The target is cellular retinoic acid-binding protein 1.

Target sequence: MERKIPDFAGTWEMKSSENFEELLKKLGVNVMLRMIAVKAASKPLVEITQDGETLSIKTSTTVRTTHINFTVGQEFNEATVDGRPCTSFPRWETDSKISCEQTLQKGEGPKTSWTREITNDGKLILTMGADDVICTRVYERQ

Starting minibinder: SLEAEIARLRARLRRIVERIGEDVAVRKLKAHTRRQLGMDVSSAELRKLVRTALNPRKFREYVKSPENRIEFRKNMIKTAESN

The two are predicted to dock like this:
């Protein structure tokens, strides 16, 4: 088996974000909290370390730091973008793209998911979904 | 529209602040922000946002600030796009 694992490692700076407010609205976040989240998350920095198919991803803003560690193909626990505990299952969708479906640990709500992909020109694309609403964020290595 | 939603929030927030005071309102907002978004936003920052939301002139200045905008950078994508 000759699988090429994309290189996600590095420090990544967000260059664009589309539909983040709409994603939060779909998840039931009120307008004041959406204003807060958009402002507070306006300059996230992403630090990724990688050993094969195991990734450690730290996302930092001035008000929130998250850190997830997972091996593609194995479930792990994290929180949805609106902070609800979930079980995440990451898998390779393509040679360069990890897709992840999420299951809430308690309660019900929109179906959430994310993807992380390295493009041919070396950008990192994060998508975050809630039912039919998709937020897309583009990062470049520092 | 976001401005229409903010105007409705401004009226509601003004009534709350008049009833319970700004400090209590900020404390409740901080707890709500942590509970729903998992974010630890300082009382000082939340007070600034509450005061901005209550003041139409400051709200306009807030909306114009580049720090409050996130855009898709078109010059990094050289394919034709409809936007």
């Amino acid at each position: 088996m000759e699988r090429k694992i994309p290189d996600f490692a590095g420090t990544w700076e967000m260059k664009s974000s589309e539909n983040f407010e709409e994603l939060l609205k779909k998840l039931g976040v009120n307008v004041m909290l959406r204003m807060i989240a958009v402002k507070a998350a306006s300059k996230p920095l992403v630090e990724i370390t990688q050993d094969g198919e195991t990734l450690s991803i730290k996302t930092s803003t001035t008000v929130r730091t998250t850190h997830i560690n997972f091996t593609v193909g194995q479930e792990f626990n994290e929180a949805t973008v609106d902070g609800r505990p979930c079980t995440s299952f990451p898998r390779w969708e393509t040679d360069s793209k990890i897709s992840c479906e999420q299951t809430l640990q308690k309660g019900e709500g929109p179906k959430t998911s994310w993807t992380r992909e390295i493009t041919n020109d070396g950008k990192l694309i994060l998508t975050m979904g809630a039912d039919d609403v998709i937020c897309t964020r583009v990062y470049e290595r520092q | 529209s976001l401005e229409a939603e903010i105007a409705r929030l401004r009226a509601r927030l003004r009534r709350i602040v008049e009833r319970i005071g700004e400090d209590v309102a900020v404390r409740k907002l901080k707890a709500h922000t942590r509970r729903q978004l998992g974010m630890d936003v300082s009382s000082a920052e939340l007070r600034k946002l509450v005061r901005t939301a209550l003041n139409p002139r400051k709200f306009r200045e807030y909306v114009k600030s580049p720090e409050n905008r996130i855009e898709f950078r078109k010059n990094m994508i050289k394919t034709a796009e409809s936007n």

All structures and outcomes here are computed predictions about the binding interface, not measurements.

## Step 1: E5I, Q36M, D40E

Is this variant predicted to bind more tightly or more loosely than the starting design? Far more loosely. In the start, binder Glu5 in helix 1 touches target Val31 and forms a salt bridge with Arg34, Gln36 rests on target Leu33, and loop residue Asp40 makes a backbone hydrogen bond with target Val63. Isoleucine cannot form that salt bridge, but the variant has no reliable pose, so the cause stays open. The start remains the incumbent, the best design so far.

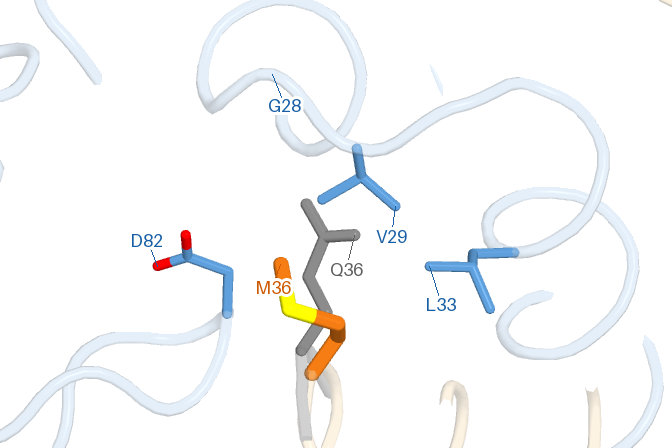
Q36M near target Val29, Leu33 and Asp82, with the old side chain gray, the new one orange and the target's residues blue. These views use one predicted model apiece and draw its polar contacts as dashes; a bond that most other predictions lack is treated as absent in the text.

## Step 2: L2S, L46A

Is this variant predicted to be the better binder? No, far worse. Binder Leu2 has no lasting target contact, while Leu46 in helix 3 lies against target Ile36. Alanine may leave a hydrophobic gap, though no dependable pose emerges to show it.

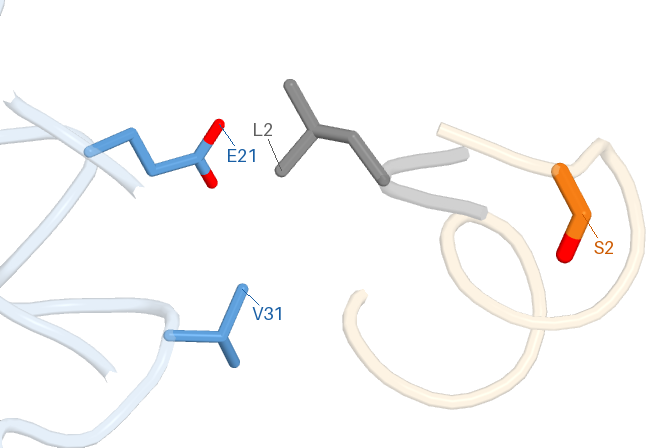
L2S laid onto the earlier pose, with target Glu21 and Val31.

## Step 3: E5R, I70V, E71D

Good idea or bad idea for binding? Bad idea; predicted binding drops. Binder Arg5 loses the glutamate's contacts with target Val31 and Arg34, plausibly because two arginines repel. The pose shifts, and binder positions 70 and 71 in helix 5 leave target Ser17 to graze Glu21 and Lys25.

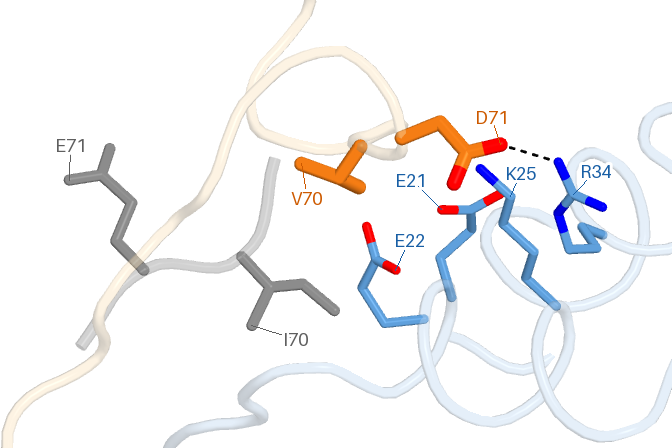
I70V and E71D, the old binder laid onto the new pose, with target Glu21, Glu22 and Lys25.

## Step 4: L2Q, E67Q

Does this pair improve, impair or maintain predicted binding? It likely impairs it greatly. Binder Glu67 in helix 5 pairs with target Lys39, and glutamine removes its charge. Leu2, off the interface, turns polar too. Without a trustworthy pose, neither can be blamed alone.

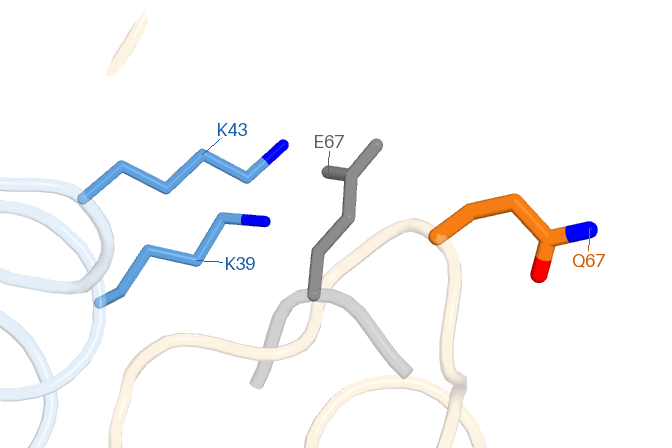
E67Q laid onto the earlier pose, with target Lys39 and Lys43.

## Step 5: Q36K, M39L, R73L

Do these substitutions leave predicted affinity unchanged? No, it increases greatly. Binder Lys36 in helix 2 keeps the contact with target Leu33, which its long hydrocarbon stem can cover. In the loop, Leu39 retains target Ala37, Val63 and Arg64 but gives up Ala40. Position 73 stays off the interface.

The pose also shifts. Binder helix 1 releases target Val31 and Arg34, and binder Asn68 picks up Val31. Binder Glu45 gains a salt bridge with target Lys39, although binder Lys48 brings a like charge close. The gain may come from this reseating, and no single substitution can claim it. All three carry forward in the new incumbent.

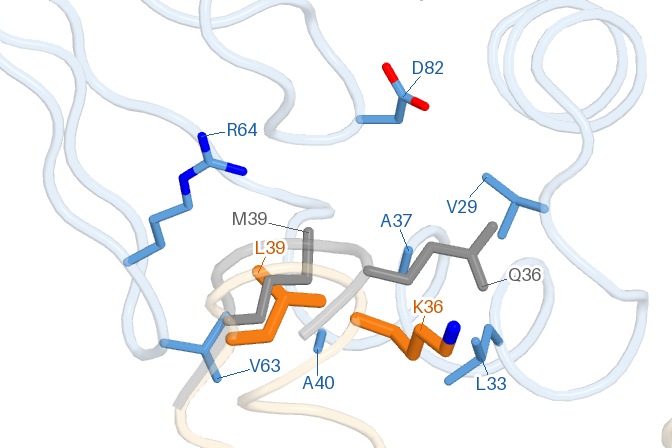
M39L and Q36K with target Leu33, Ala37, Val63 and Arg64.

## Step 6: G38E, V41I, F72V

Could these weaken the interaction? Yes, they likely do. In the binder's loop, Glu38 gains a salt bridge with target Arg64, and Ile41 sits more firmly on target Ile36 and Val63. However, binder Leu39 loses target Val63, and the Glu45 salt bridge disappears. In helix 5, Phe72 covers target Val31, Met32 and Met35, whereas the smaller valine misses Met35. These losses seem to outweigh the gains.

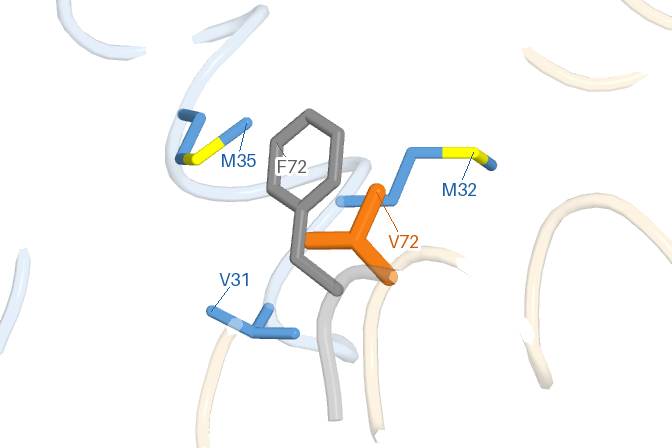
F72V with target Val31, Met32 and Met35.

## Step 7: E45F, K58A

Is this variant predicted to bind more tightly or more loosely than the incumbent? More tightly. Binder position 45 in helix 3 trades its salt bridge with target Lys39 for a ring lying across Ile36, Lys39 and Ala40. Binder Val41 settles onto target Ile36 and Ala40, Tyr62 meets target Lys39, and binder Lys48 no longer crowds that charge. Position 58 has no stable target contact either way. Broader nonpolar packing may explain the gain, though neither substitution is tested alone. Both join the incumbent.

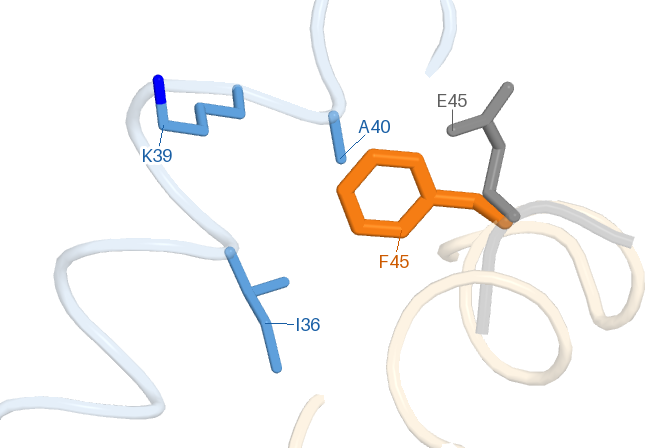
E45F with target Ile36, Lys39 and Ala40.

## Step 8: L29I, F45D

Is this variant predicted to be the better binder? No, comparable. Binder Ile29 in helix 2 only brushes target Met32, where leucine sat firmly. Asp45 loses all the ring's contacts, and those gained by binder Val41 and Tyr62 go too. The contacts do not explain the tie, which cautions against calling Phe45 essential. The incumbent stays.

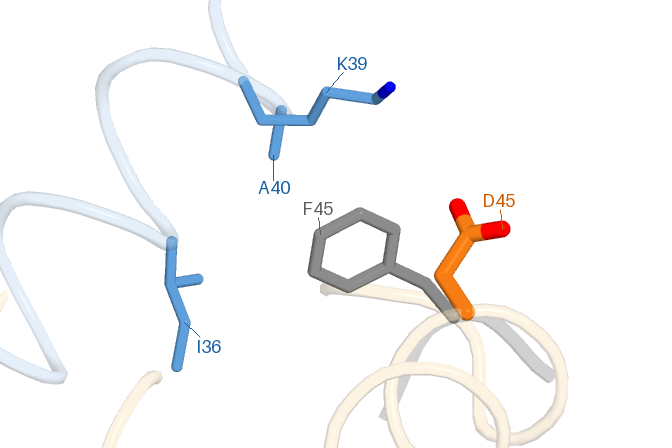
F45D with target Ile36, Lys39 and Ala40.

## Step 9: L39F, L46F, Y62V

Good idea or bad idea? Bad idea; modelled binding falls. Binder Phe39 keeps leucine's partners and adds target Ala41, while Phe46 presses on target Ile36, which leucine now only grazes. Val62 in helix 4 moves from target Lys39 to Met35. Meanwhile, binder Leu37 loses target Val29 and Val41 loses target Ile36, so the added rings may displace their neighbours.

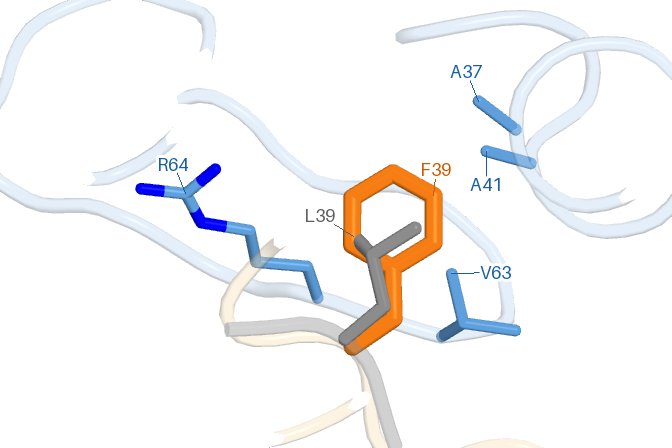
L39F with target Ala37, Ala41, Val63 and Arg64.

## Step 10: L39A, F45Y, F72Y

Do these improve, impair or maintain predicted binding? They likely impair it. Binder Ala39 reaches only target Val63, losing Ala37 and Arg64. Tyr45 keeps only target Lys39, while Tyr72 preserves phenylalanine's partners. Thinner packing at binder positions 39 and 45 may contribute, as may a polar hydroxyl at the greasy site around position 72.

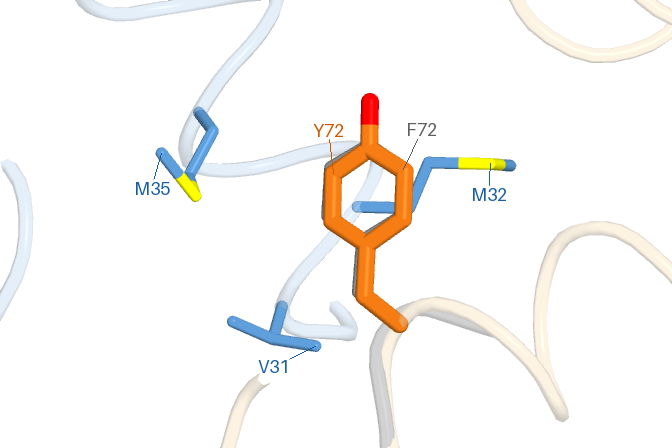
F72Y with target Val31, Met32 and Met35.

## Step 11: L39W, L46S

Does this pair leave predicted affinity intact? No, it drops. Binder Trp39 adds target Ile36 to leucine's contacts, but small, polar Ser46 leaves the target, and binder Val41 loses target Ile36 and Ala40. Larger and smaller residues at 39 have both accompanied declines, suggesting that leucine's size fits, although other substitutions always came along.

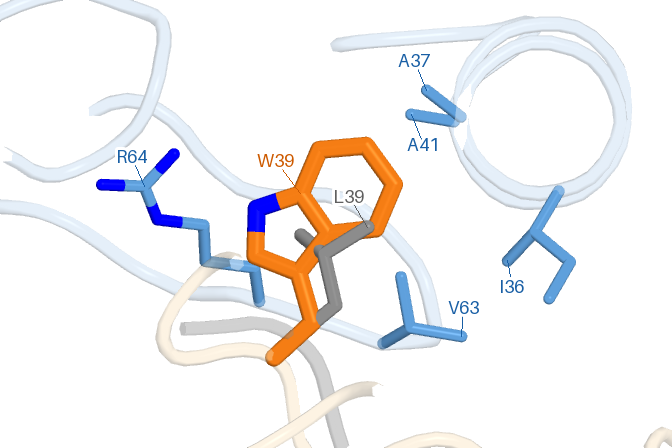
L39W with target Ile36, Ala37, Val63 and Arg64.

## Step 12: T33W, Y62D, F72Y

Could these weaken the interaction? Yes, a large loss is predicted. Binder Trp33 spreads beyond threonine's partner, target Leu33, onto Met32 and Ile36. Its helix 2 neighbours lose their hold, Leu29 on target Met32 and both His32 and Lys36 on target Leu33, perhaps because the big ring props the helix away. Binder Asp62 gains a salt bridge with target Lys39, and Tyr72 keeps the existing contacts, but neither rescues the design.

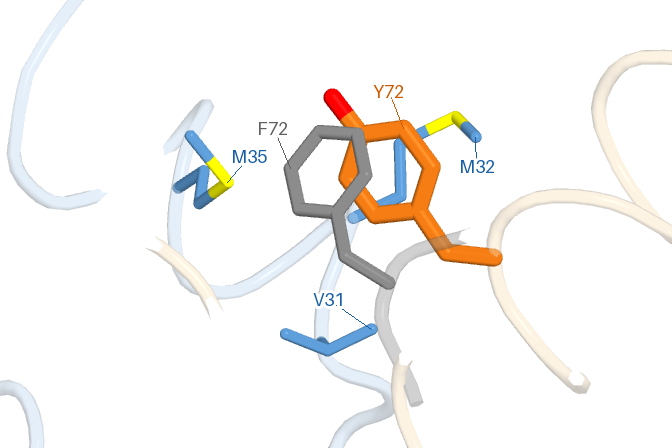
F72Y with target Val31, Met32 and Met35.

## Step 13: H32F, L46M

Is binding predicted to be tighter or looser? Neither; it is about the same. Binder Phe32 keeps target Leu33 and adds Met32, and flexible Met46 rests more fully on target Ile36. Binder Val41 loses target Ile36 and Ala40, so gains and losses may cancel. The incumbent stays.

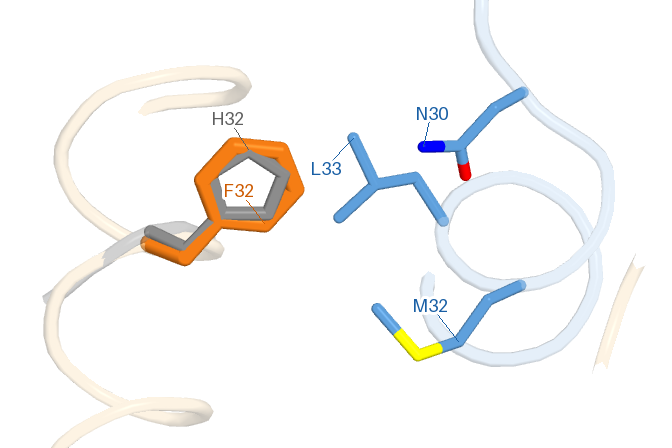
H32F with target Asn30, Met32 and Leu33.

## Step 14: L29F, N68L

Is this variant predicted to be the better binder? No, worse. Binder Phe29 still meets target Met32, and Leu68 in helix 5 still meets target Val31. Both are hydrophobic residues facing hydrophobic partners, and the unchanged contacts do not account for the decline.

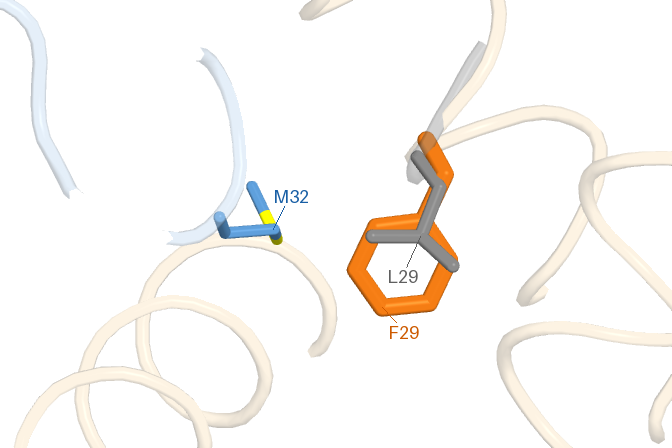
L29F with target Met32.

## Step 15: K36Q, D40N, K78E

Good idea or bad idea? Neither, really; predicted binding holds steady. Binder Gln36 covers target Leu33 as lysine does. Asn40 keeps the hydrogen bond with target Val63, which uses the backbone and needs no side-chain charge. Position 78 lies off the interface. Lysine at 36 thus seems dispensable, but the incumbent stays.

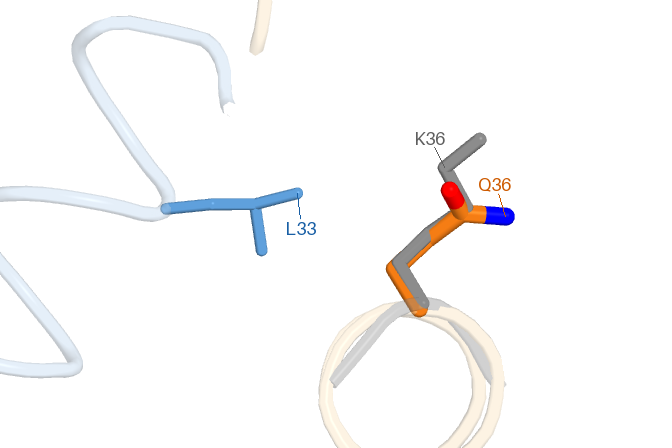
K36Q with target Leu33.

## Step 16: H32V, K78E

Does this pair improve, impair or maintain predicted binding? It likely maintains it. The shorter binder Val32 only skims target Leu33, and Glu78 remains away from the target. Position 32 appears tolerant, perhaps because several helix 2 neighbours also cover that leucine. Neither substitution is kept.

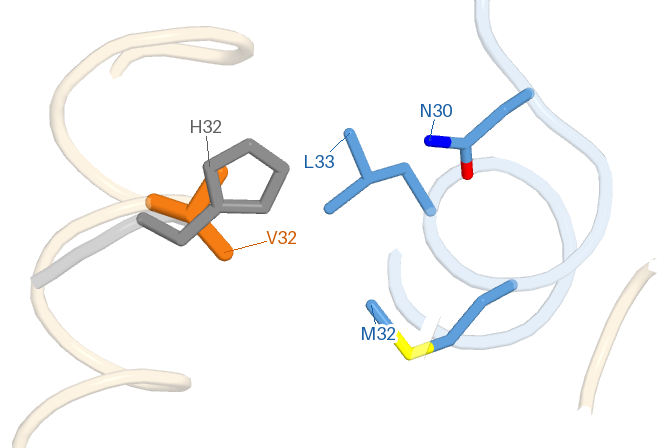
H32V with target Asn30, Met32 and Leu33.

## Step 17: L37F, L49W, F72L

Do these leave predicted affinity intact? No, it drops sharply. Binder Phe37 keeps target Val29 and Leu33 but loses Asp82. Trp49 in helix 3 leaves target Ile36 for Met35, which Leu72 no longer reaches. In the loop, binder Leu39 loses target Ala37 and Val63, and Val41 loses target Ala40. The bulky rings may pry the loop from its seat.

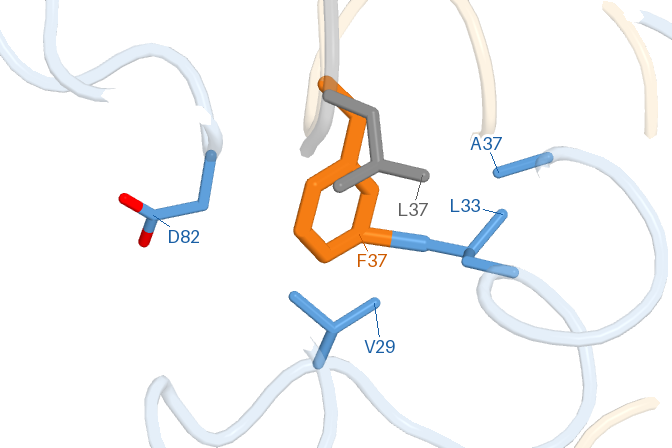
L37F with target Val29, Leu33, Ala37 and Asp82.

## Step 18: K36I, F45Y, L46W

Could these weaken the interaction? Yes, a large loss is expected. Binder Ile36 still touches target Leu33, but Tyr45 retains only target Ile36. Trp46 reaches target Met32 and Ile36, while binder Val41 loses target Ile36 and Ala40, and Phe72 loses target Val31. Crowding by tryptophan is a plausible cause, though it is not isolated.

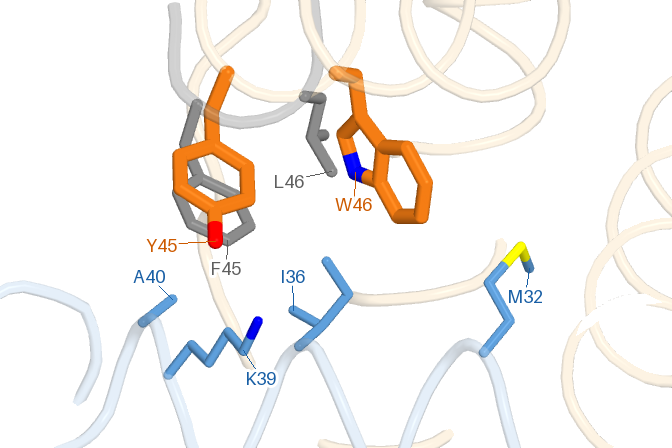
F45Y and L46W with target Met32, Ile36, Lys39 and Ala40.

## What the predictions favor

The best design comes from step 7 and carries Q36K, M39L, E45F, K58A and R73L. It is predicted to bind far better than the start, with a confidently modelled interface.

Final sequence: SLEAEIARLRARLRRIVERIGEDVAVRKLKAHTRRKLGLDVSSAFLRKLVRTALNPRAFREYVKSPENRIEFLKNMIKTAESN

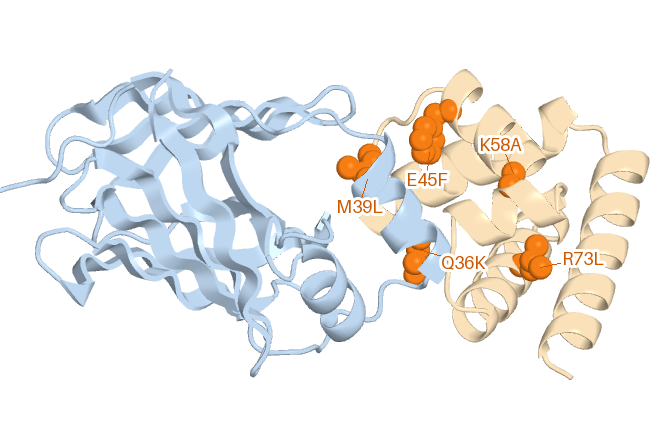
The final complex, target pale blue and binder pale orange, with side chains that differ from the start as orange spheres.

The predictions favor close, mostly nonpolar packing on the target helix running from Val31 to Ala40. Binder Phe72 covers target Val31, Met32 and Met35, and every variant replacing it fares worse, always alongside other substitutions. Binder Leu29 and Met76 also meet target Met32, while Asn75 supplies hydrogen bonds to the backbone of Val31 and Met32. Target Leu33 is covered by binder His32, Thr33, Lys36 and Leu37, with room for variation at 32 and 36.

Around target Ile36, the favored binder residues are Val41, Leu49 and a medium-sized hydrophobic side chain at 46. Phe45 fits here too, although an aspartate variant ties. In the binder's loop, leucine at 39 suits target Ala37, Val63 and Arg64, and position 40 holds Val63 through its backbone.

The predictions argue against tryptophan at binder positions 33, 39, 46 and 49, against very small residues at 39 and 46, and against gaining a salt bridge at the cost of neighbouring packing.